Designing a nanobody against a fatty acid-binding protein-like target

The site on this fatty acid-binding protein-like target from Nicrophorus vespilloides posed a mixed chemical problem. A nanobody had to cover greasy side chains on strands and a helix while accommodating the polar and charged groups around them, which are costly to bury without partners. All structures and effects on binding here are a model's plausible guesses, not measurements.

Target sequence: MVQIAGVYQHQKNENLKEFVMAIGENAEFATKADAATSSMEFVVSGDNYTVKNVYPDKTVTFSFTLGAEFDDPMPTGISFKSVATLNGNTIAVKTFLNGAQIGYRNYDFSDSGCVITMGATATTHVAKRIYSRQ

Starting nanobody: QVQLQESGGGLVQPGGSLRLSCAASGRIFSIKTMSWFRQAPGKEREFVAVAFSGTPETFYADSVQGRFTVSRDDAKNTVYLQMNSLKPEDTAVYYCAIEEKLPKGKTRDYWGQGTQVTVSS

Predicted structure:
Amino acid sequence: MVQIAGVYQHQKNENLKEFVMAIGENAEFATKADAATSSMEFVVSGDNYTVKNVYPDKTVTFSFTLGAEFDDPMPTGISFKSVATLNGNTIAVKTFLNGAQIGYRNYDFSDSGCVITMGATATTHVAKRIYSRQ
Amino acid sequence: QVQLQESGGGLVQPGGSLRLSCAASGRIFSIKTMSWFRQAPGKEREFVAVAFSGTPETFYADSVQGRFTVSRDDAKNTVYLQMNSLKPEDTAVYYCAIEEKLPKGKTRDYWGQGTQVTVSS
């Protein structure tokens, strides 16, 4: 079992530009999203999590309790309803619109950092954001 | 209390176009999203498109990207789906859905009754 709480520094992406375009964003936005760096902090208290993502131009913070619906802000500034569960060293997040699952992201924690894998029902593209521990 | 009425469905040839409308009536506190889903016979209902209030952001299913355009008229609480270059696989009942934004971050869902779109020669 690895420690989830801590600060993570973005290192690189895989297939993120393609994924963002496939879910309907224009190429300019997708390029900016792929180029964006961030630090990501997890604060953990029992089943309660707070995630702080610091980008060059903004900070996005959200909190959740495992198994409970939460407001999930996207980097674009819009939000969806999501539910997070913990399975071993993975936080699995499912994202919903009107009760139907439209996407997911999985935070896979290890001693070296965190890999976020993202997908959507709208596309077969799968993207990753790769972070190292600070 | 809130009712959603879809219109604009029908029979069209492959390559044709249709424009769906969905008007919301009744007391709505605040609209967060207006969206389209569809369900073909024997299949699960699937997401098609969503528009957000207060922002030009939209999202589409990959299968309709570039062919369908969602838009909204906030003054009329109405969402539209312009469907171009229609294919037989677009044949489905199309449902309108609204996510009402309530105080303290809560939401409430409303669904229309659906309108049939058939793409066939």
């Amino acid at each position: 079992m690895v420690q989830i709480a801590g600060v993570y520094q973005h290192q690189k992406n895989e297939n993120l530009k393609e994924f963002v375009m496939a879910i309907g964003e224009n190429a300019e936005f997708a390029t900016k999203a792929d180029a964006a760096t961030s630090s990501m902090e997890f604060v953990v208290s029992g089943d309660n999590y707070t995630v702080k993502n610091v980008y060059p131009d903004k900070t996005v913070t959200f909190s959740f309790t495992l198994g409970a619906e939460f407001d999930d802000p996207m980097p674009t500034g819009i939000s969806f309803k999501s539910v997070a569960t913990l399975n071993g060293n993975t936080i699995a997040v499912k994202t919903f619109l009107n009760g139907a699952q439209i996407g997911y992201r999985n935070y896979d924690f290890s001693d070296s950092g965190c890999v976020i894998t993202m997908g959507a029902t709208a596309t077969t593209h799968v993207a990753k954001r790769i972070y190292s521990r600070q | 209390q809130v009712q959603l009425q879809e219109s604009g469905g029908g029979l069209v040839q492959p390559g044709g176009s249709l424009r769906l409308s969905c008007a919301a009536s009744g007391r709505i506190f605040s609209i967060k999203t207006m969206s389209w889903f569809r369900q073909a016979p024997g299949k699960e209902r699937e997401f098609v498109a969503v528009a957000f209030s207060g922002t030009p952001e939209t999202f589409y299913a990959d299968s309709v990207q570039g062919r369908f355009t969602v838009s909204r008229d906030d003054a009329k609480n109405t969402v539209y789906l312009q469907m171009n270059s229609l294919k037989p696989e677009d044949t489905a009942v199309y449902y309108c859905a609204i996510e009402e934004k309530l105080p303290k971050g809560k939401t409430r869902d409303y669904w229309g009754q659906g309108t049939q779109v058939t793409v066939s020669s």

Numbering is sequential along each chain, not an antibody scheme. Initially, binder Thr33, Phe37, Phe47 and Val50 surrounded target Leu97, while binder Phe52 and Phe59 covered target Ile78 and Phe80. Each step changed the template, the best design so far.

Step 1 made T33I in CDR1 with G54N and E57S in CDR2, and the predicted effect was strongly negative. Binder Thr33 had touched target Leu97, and binder Glu57 had rested on target Thr76, near the like-charged Glu25. The variant had no reliable placement, so no single change could be blamed.

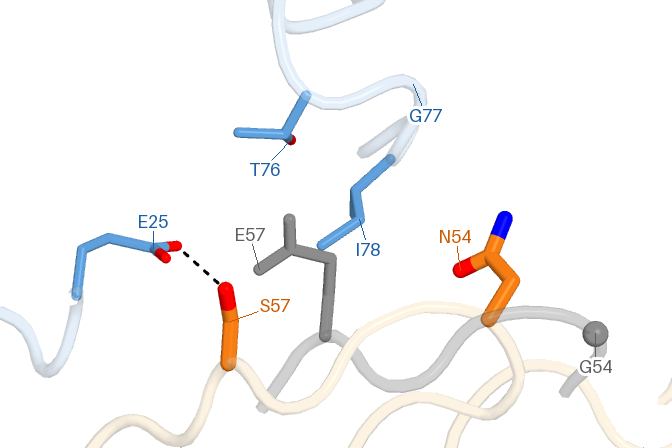
E57S and G54N near target Glu25, Thr76 and Ile78, with old side chains gray, new ones orange and target residues blue. The close-ups each come from a single predicted structure, whose polar contacts are dashed; the discussion ignores those that don't recur across predictions.

Step 2 paired T33Y with D109N in CDR3, with a strongly negative predicted effect. A large ring replaced the threonine against target Leu97, and an amide replaced the carboxylate hydrogen-bonded to target Asn98. The complex became too uncertain to interpret.

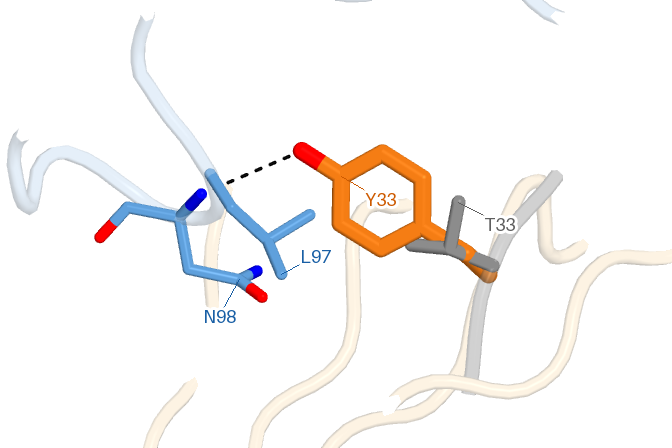
T33Y beside target Leu97 and Asn98.

Step 3 combined F59L, I98L and D109T, and the predicted effect was very negative, with no dependable pose. Binder Phe59 had spanned target Ile23, Ile78 and Phe80, which leucine might cover less well. The CDR3 changes also altered residues next to target Asn98.

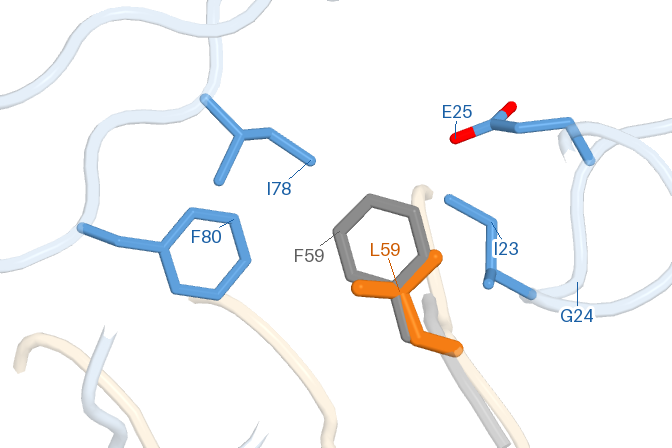
F59L near target Ile23, Ile78 and Phe80.

In step 4, F59Y, E99P and G105S had a sharply negative predicted effect, leaving the docking unresolved. Tyrosine added a hydroxyl to a ring in hydrophobic surroundings. Proline and serine may have constrained CDR3, where the backbone of binder Gly105 had bonded to target Lys81.

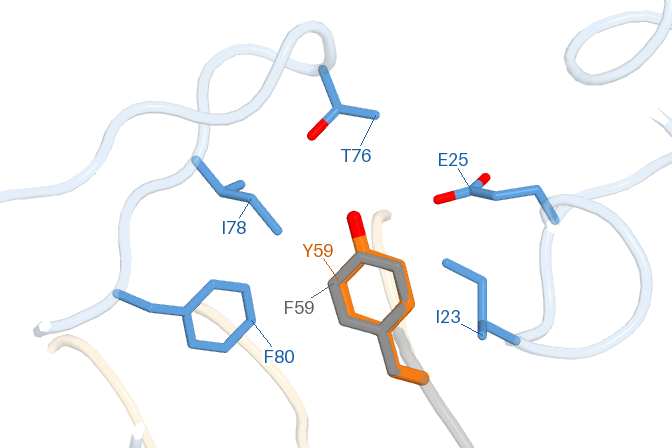
F59Y overlaid on the template's pose, near target Ile23, Ile78 and Phe80.

Step 5 introduced F52K, T55L and E57K in CDR2. The predicted effect was heavily negative, and no credible complex emerged. Binder Lys57 might have complemented target Glu25, but binder Lys52 put a charge where a ring had covered target Ile78 and Phe80, plausibly a poor trade.

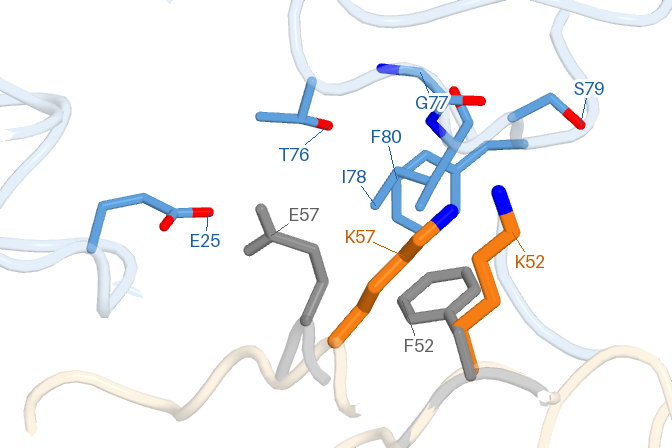
F52K and E57K overlaid on the template's pose, near target Glu25, Ile78 and Phe80.

For I31D with D109N in step 6, the predicted effect was negative. Binder position 31, in CDR1, made no steady contact before or after. Binder Asn109 still lay against target Asn98 but lacked the hydrogen bond, while binder Glu99 gained one to that residue's backbone. Binder Lys32 lost its bonds to target Ser79, and binder Thr33 left target Leu97, suggesting a disturbed CDR1.

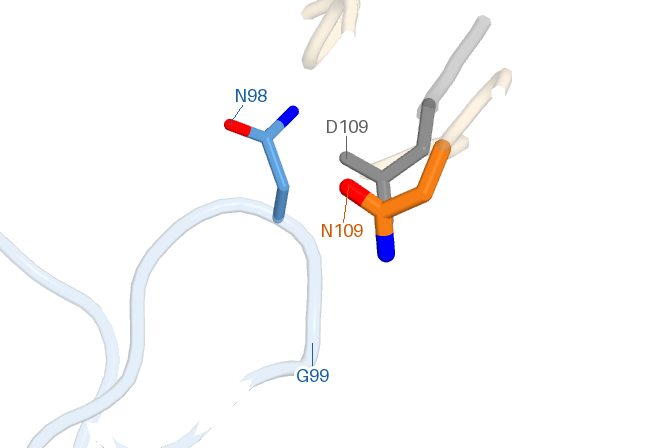
D109N beside target Asn98 and Gly99.

Step 7 joined E57S to D109N, and the predicted effect was positive. Binder Ser57 only grazed target Ile78, giving up the contact with Thr76 but probably relieving repulsion from Glu25. Binder Asn109 again touched target Asn98 without a hydrogen bond. Binder Glu99 settled against target Leu97 and Asn98 and bonded to the latter's backbone, while binder Phe37 lost contact with Asn98. Both changes entered the template, their contributions unseparated.

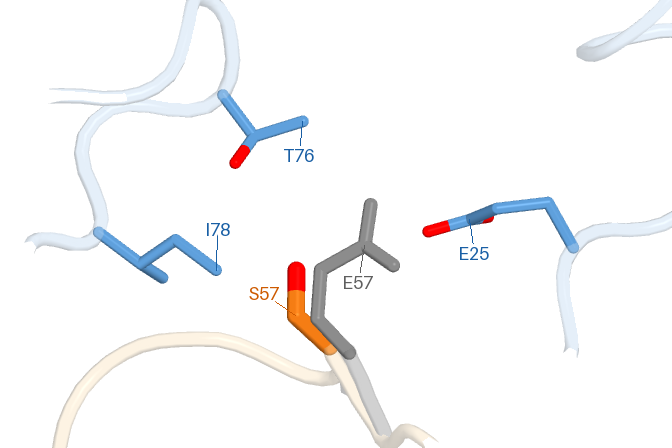
E57S near target Glu25, Thr76 and Ile78.

Step 8 tried T33Y, G54N and K106G, whose predicted effect was strongly negative. Of the replaced binder residues, only Thr33 had steadily touched the target, at Leu97. Removing one glycine and adding another may have altered the loops, but the pose was too uncertain to tell.

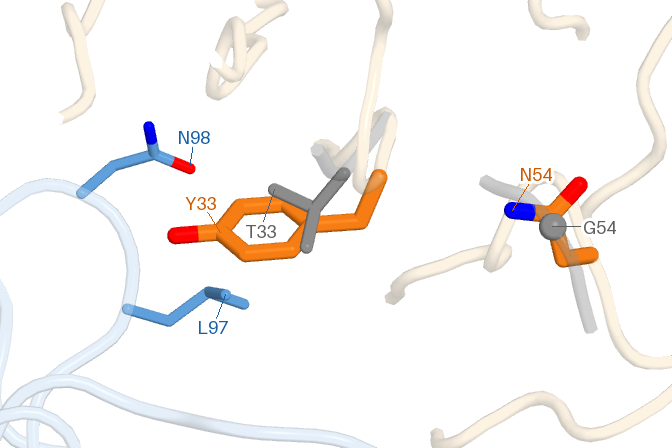
T33Y and G54N, with target Leu97 and Asn98.

Step 9 made only T33Y and G54N, and the predicted effect remained strongly negative, again without a trustworthy pose. Keeping binder Lys106 was therefore not enough to accommodate this pair.

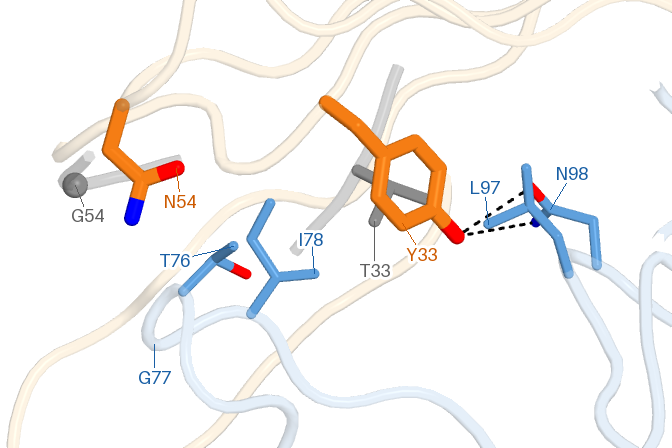
T33Y and G54N, with target Ile78, Leu97 and Asn98.

In step 10, K32Y and the reversion N109D gave a very negative predicted effect. Binder Tyr32 kept a hydrogen bond to the backbone of target Ser79 but lost lysine's bond to its side chain. Binder Asp109 regained its bond to target Asn98, yet the pose shifted. Restoring that bond did not offset whatever else the pair cost.

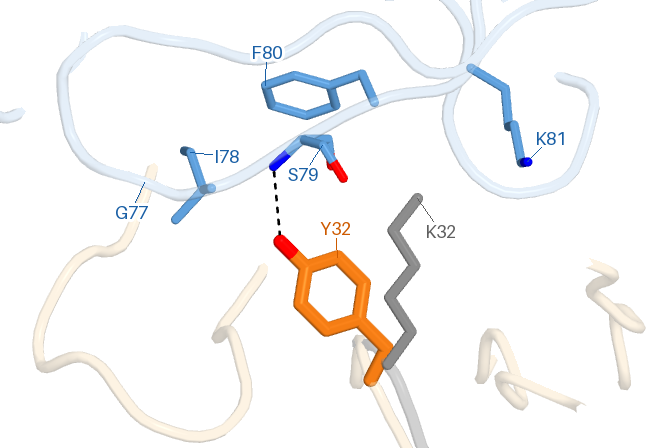
K32Y beside target Ile78, Ser79 and Lys81.

Step 11 combined F52L and E99Y, with a severely negative predicted effect and no settled placement. Leucine offered less surface to target Ile78 and Phe80, while tyrosine replaced the binder glutamate that had bonded to the backbone of target Asn98. Either could have mattered.

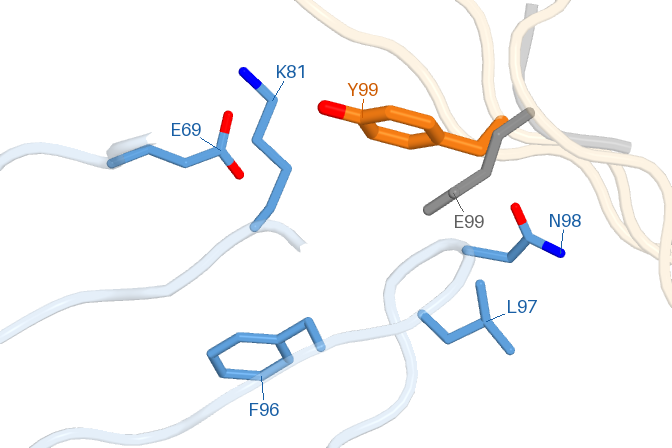
E99Y near target Lys81, Leu97 and Asn98.

The changes in step 12 were S35R and S57N, and their predicted effect was strongly negative. Binder Ser35 had hydrogen-bonded to target Asn98, where arginine may have lacked room, whereas binder Ser57 had been peripheral. No reliable structure was available to check this.

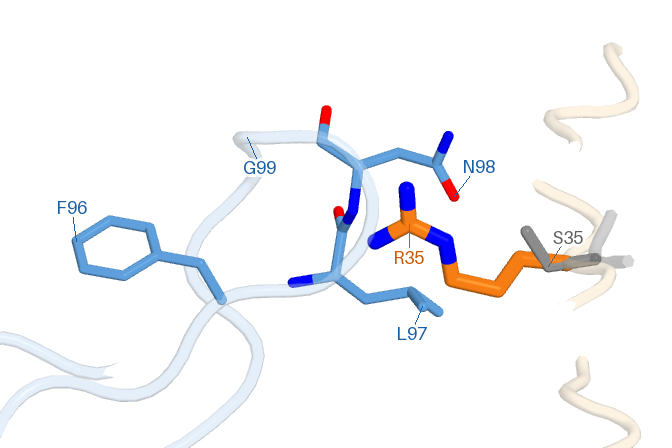
S35R overlaid on the template's pose, near target Leu97 and Asn98.

Step 13 made T33F and N109D, for a heavily negative predicted effect. Phenylalanine seemed chemically suited to target Leu97, and aspartate had previously bonded to target Asn98, but together they yielded no convincing complex.

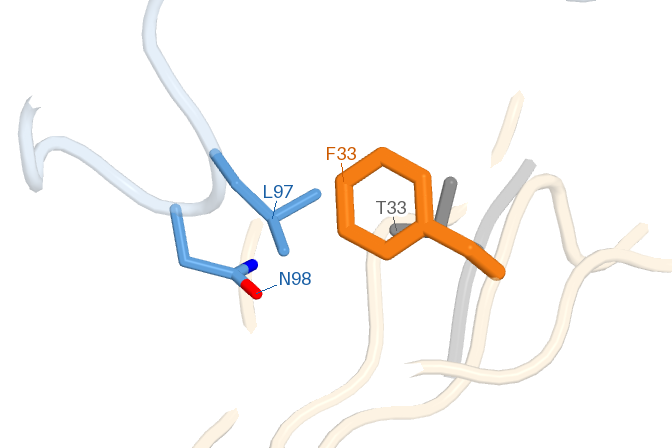
T33F beside target Leu97 and Asn98.

Step 14 combined I31D, T33Y and G54N, and the predicted effect was positive. Binder Tyr33 touched target Ile78 as well as Leu97 and hydrogen-bonded to the backbone of Ser79, matching a ring to greasy side chains and a polar group to the strand. Binder Lys101 also bonded to that backbone, while binder Lys32 lost its Ser79 bonds and binder Phe59 left target Ile78.

Only I31D distinguished this variant from step 9, although neither binder Asp31 nor Asn54 steadily touched the target. Aspartate perhaps altered CDR1 in a way that suited Tyr33, but not the Thr33 design of step 6. All three changes joined the template.

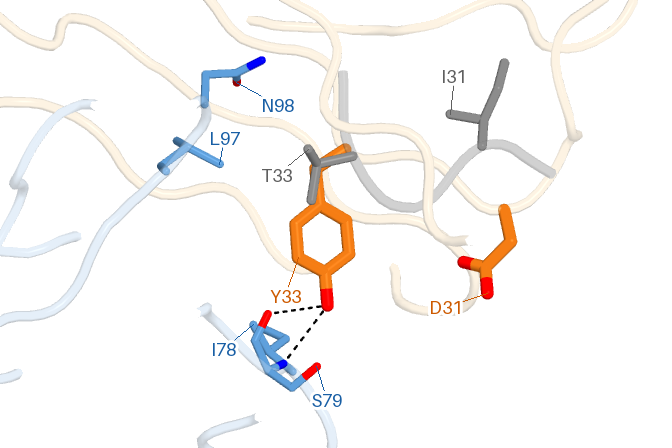
T33Y and I31D, with target Ile78, Ser79, Leu97 and Asn98.

Step 15 introduced F52Y, E99Y and K101L, and the predicted effect was sharply negative, with the docking uncertain. The changes added a hydroxyl near target Ile78 and Phe80 and replaced binder residues that had bonded to the backbones of target Asn98 and Ser79. Leucine's side chain cannot make such a bond.

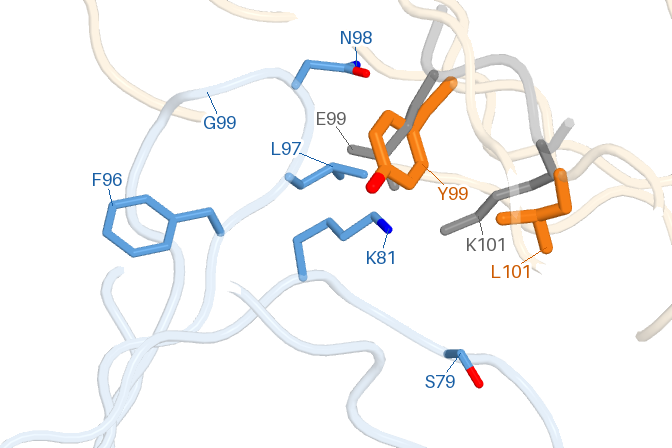
E99Y and K101L near target Ser79, Leu97 and Asn98.

With S35N, S57N and Y110I in step 16, the predicted effect was very negative and the pose unreliable. Binder Ser57 and Tyr110 had only brushed the target, which put suspicion on enlarging Ser35 beside target Asn98. However, both Ser35 replacements came with S57N, so the cause stayed open.

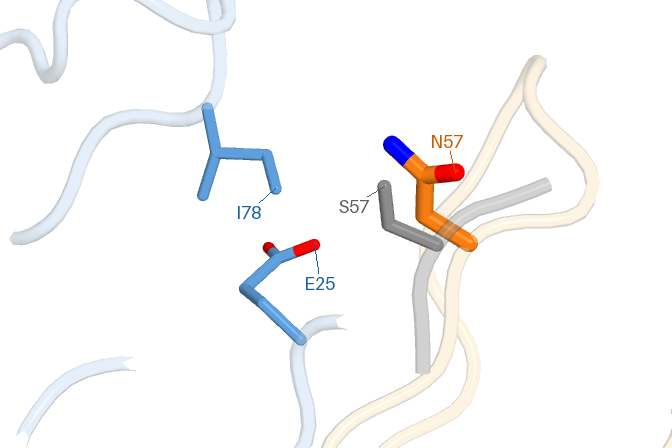
S57N overlaid on the template's pose, near target Glu25 and Ile78.

Step 17 paired F52R with I98L, giving a strongly negative predicted effect. Binder Arg52 bonded to the backbone of target Gly77 instead of covering Ile78 and Phe80, while binder Leu98 kept its backbone bond to target Asn98. Binder Ser57 and Glu99 gained contacts, but binder Ser35, Thr55 and Phe59 lost theirs with target Asn98, Ile78 and Glu25, respectively. New polar contacts apparently could not replace the aromatic packing.

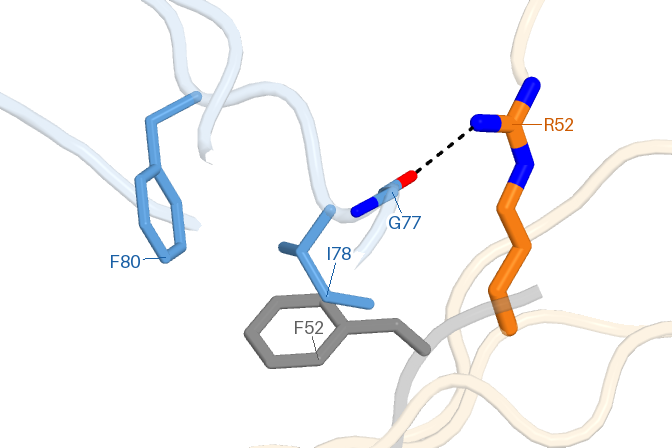
F52R beside target Gly77, Ile78 and Phe80.

The best design came from step 14 and carried I31D, T33Y, G54N, E57S and D109N. Its interface was confidently modelled, and its predicted binding was far better than the start's.

Final nanobody: QVQLQESGGGLVQPGGSLRLSCAASGRIFSDKYMSWFRQAPGKEREFVAVAFSNTPSTFYADSVQGRFTVSRDDAKNTVYLQMNSLKPEDTAVYYCAIEEKLPKGKTRNYWGQGTQVTVSS

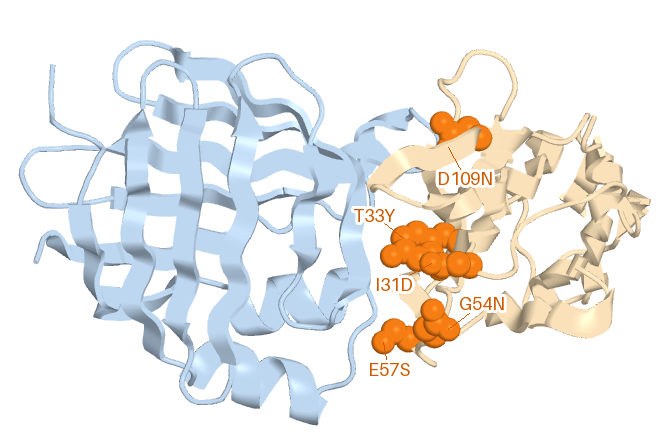
The final complex, with the target pale blue, the binder pale orange and the changed side chains as orange spheres.

Overall, the predictions favored hydrophobic cover edged with hydrogen bonds. Target Leu97 was surrounded by binder Tyr33 and the never-varied Phe37, Phe47 and Val50. Binder Phe52 covered target Ile78 and Phe80, and binder Phe59 covered target Ile23, Met74 and Phe80. Target Asn98 was partnered by a small hydroxyl at binder Ser35, the backbone of Ile98, the carboxylate of Glu99 and the neutral amide of Asn109. Binder Tyr33 and Lys101 bonded to the backbone of target Ser79, and the backbones of binder Gly105 and Asp62 held target Lys81 and Ala122.

The predictions also favored a small neutral residue at binder position 57, near target Glu25, and supported Tyr33 only when Asp31 accompanied it. They argued against replacing binder Phe52 or Phe59, enlarging Ser35, or giving up Glu99, though those changes were only ever tried alongside others.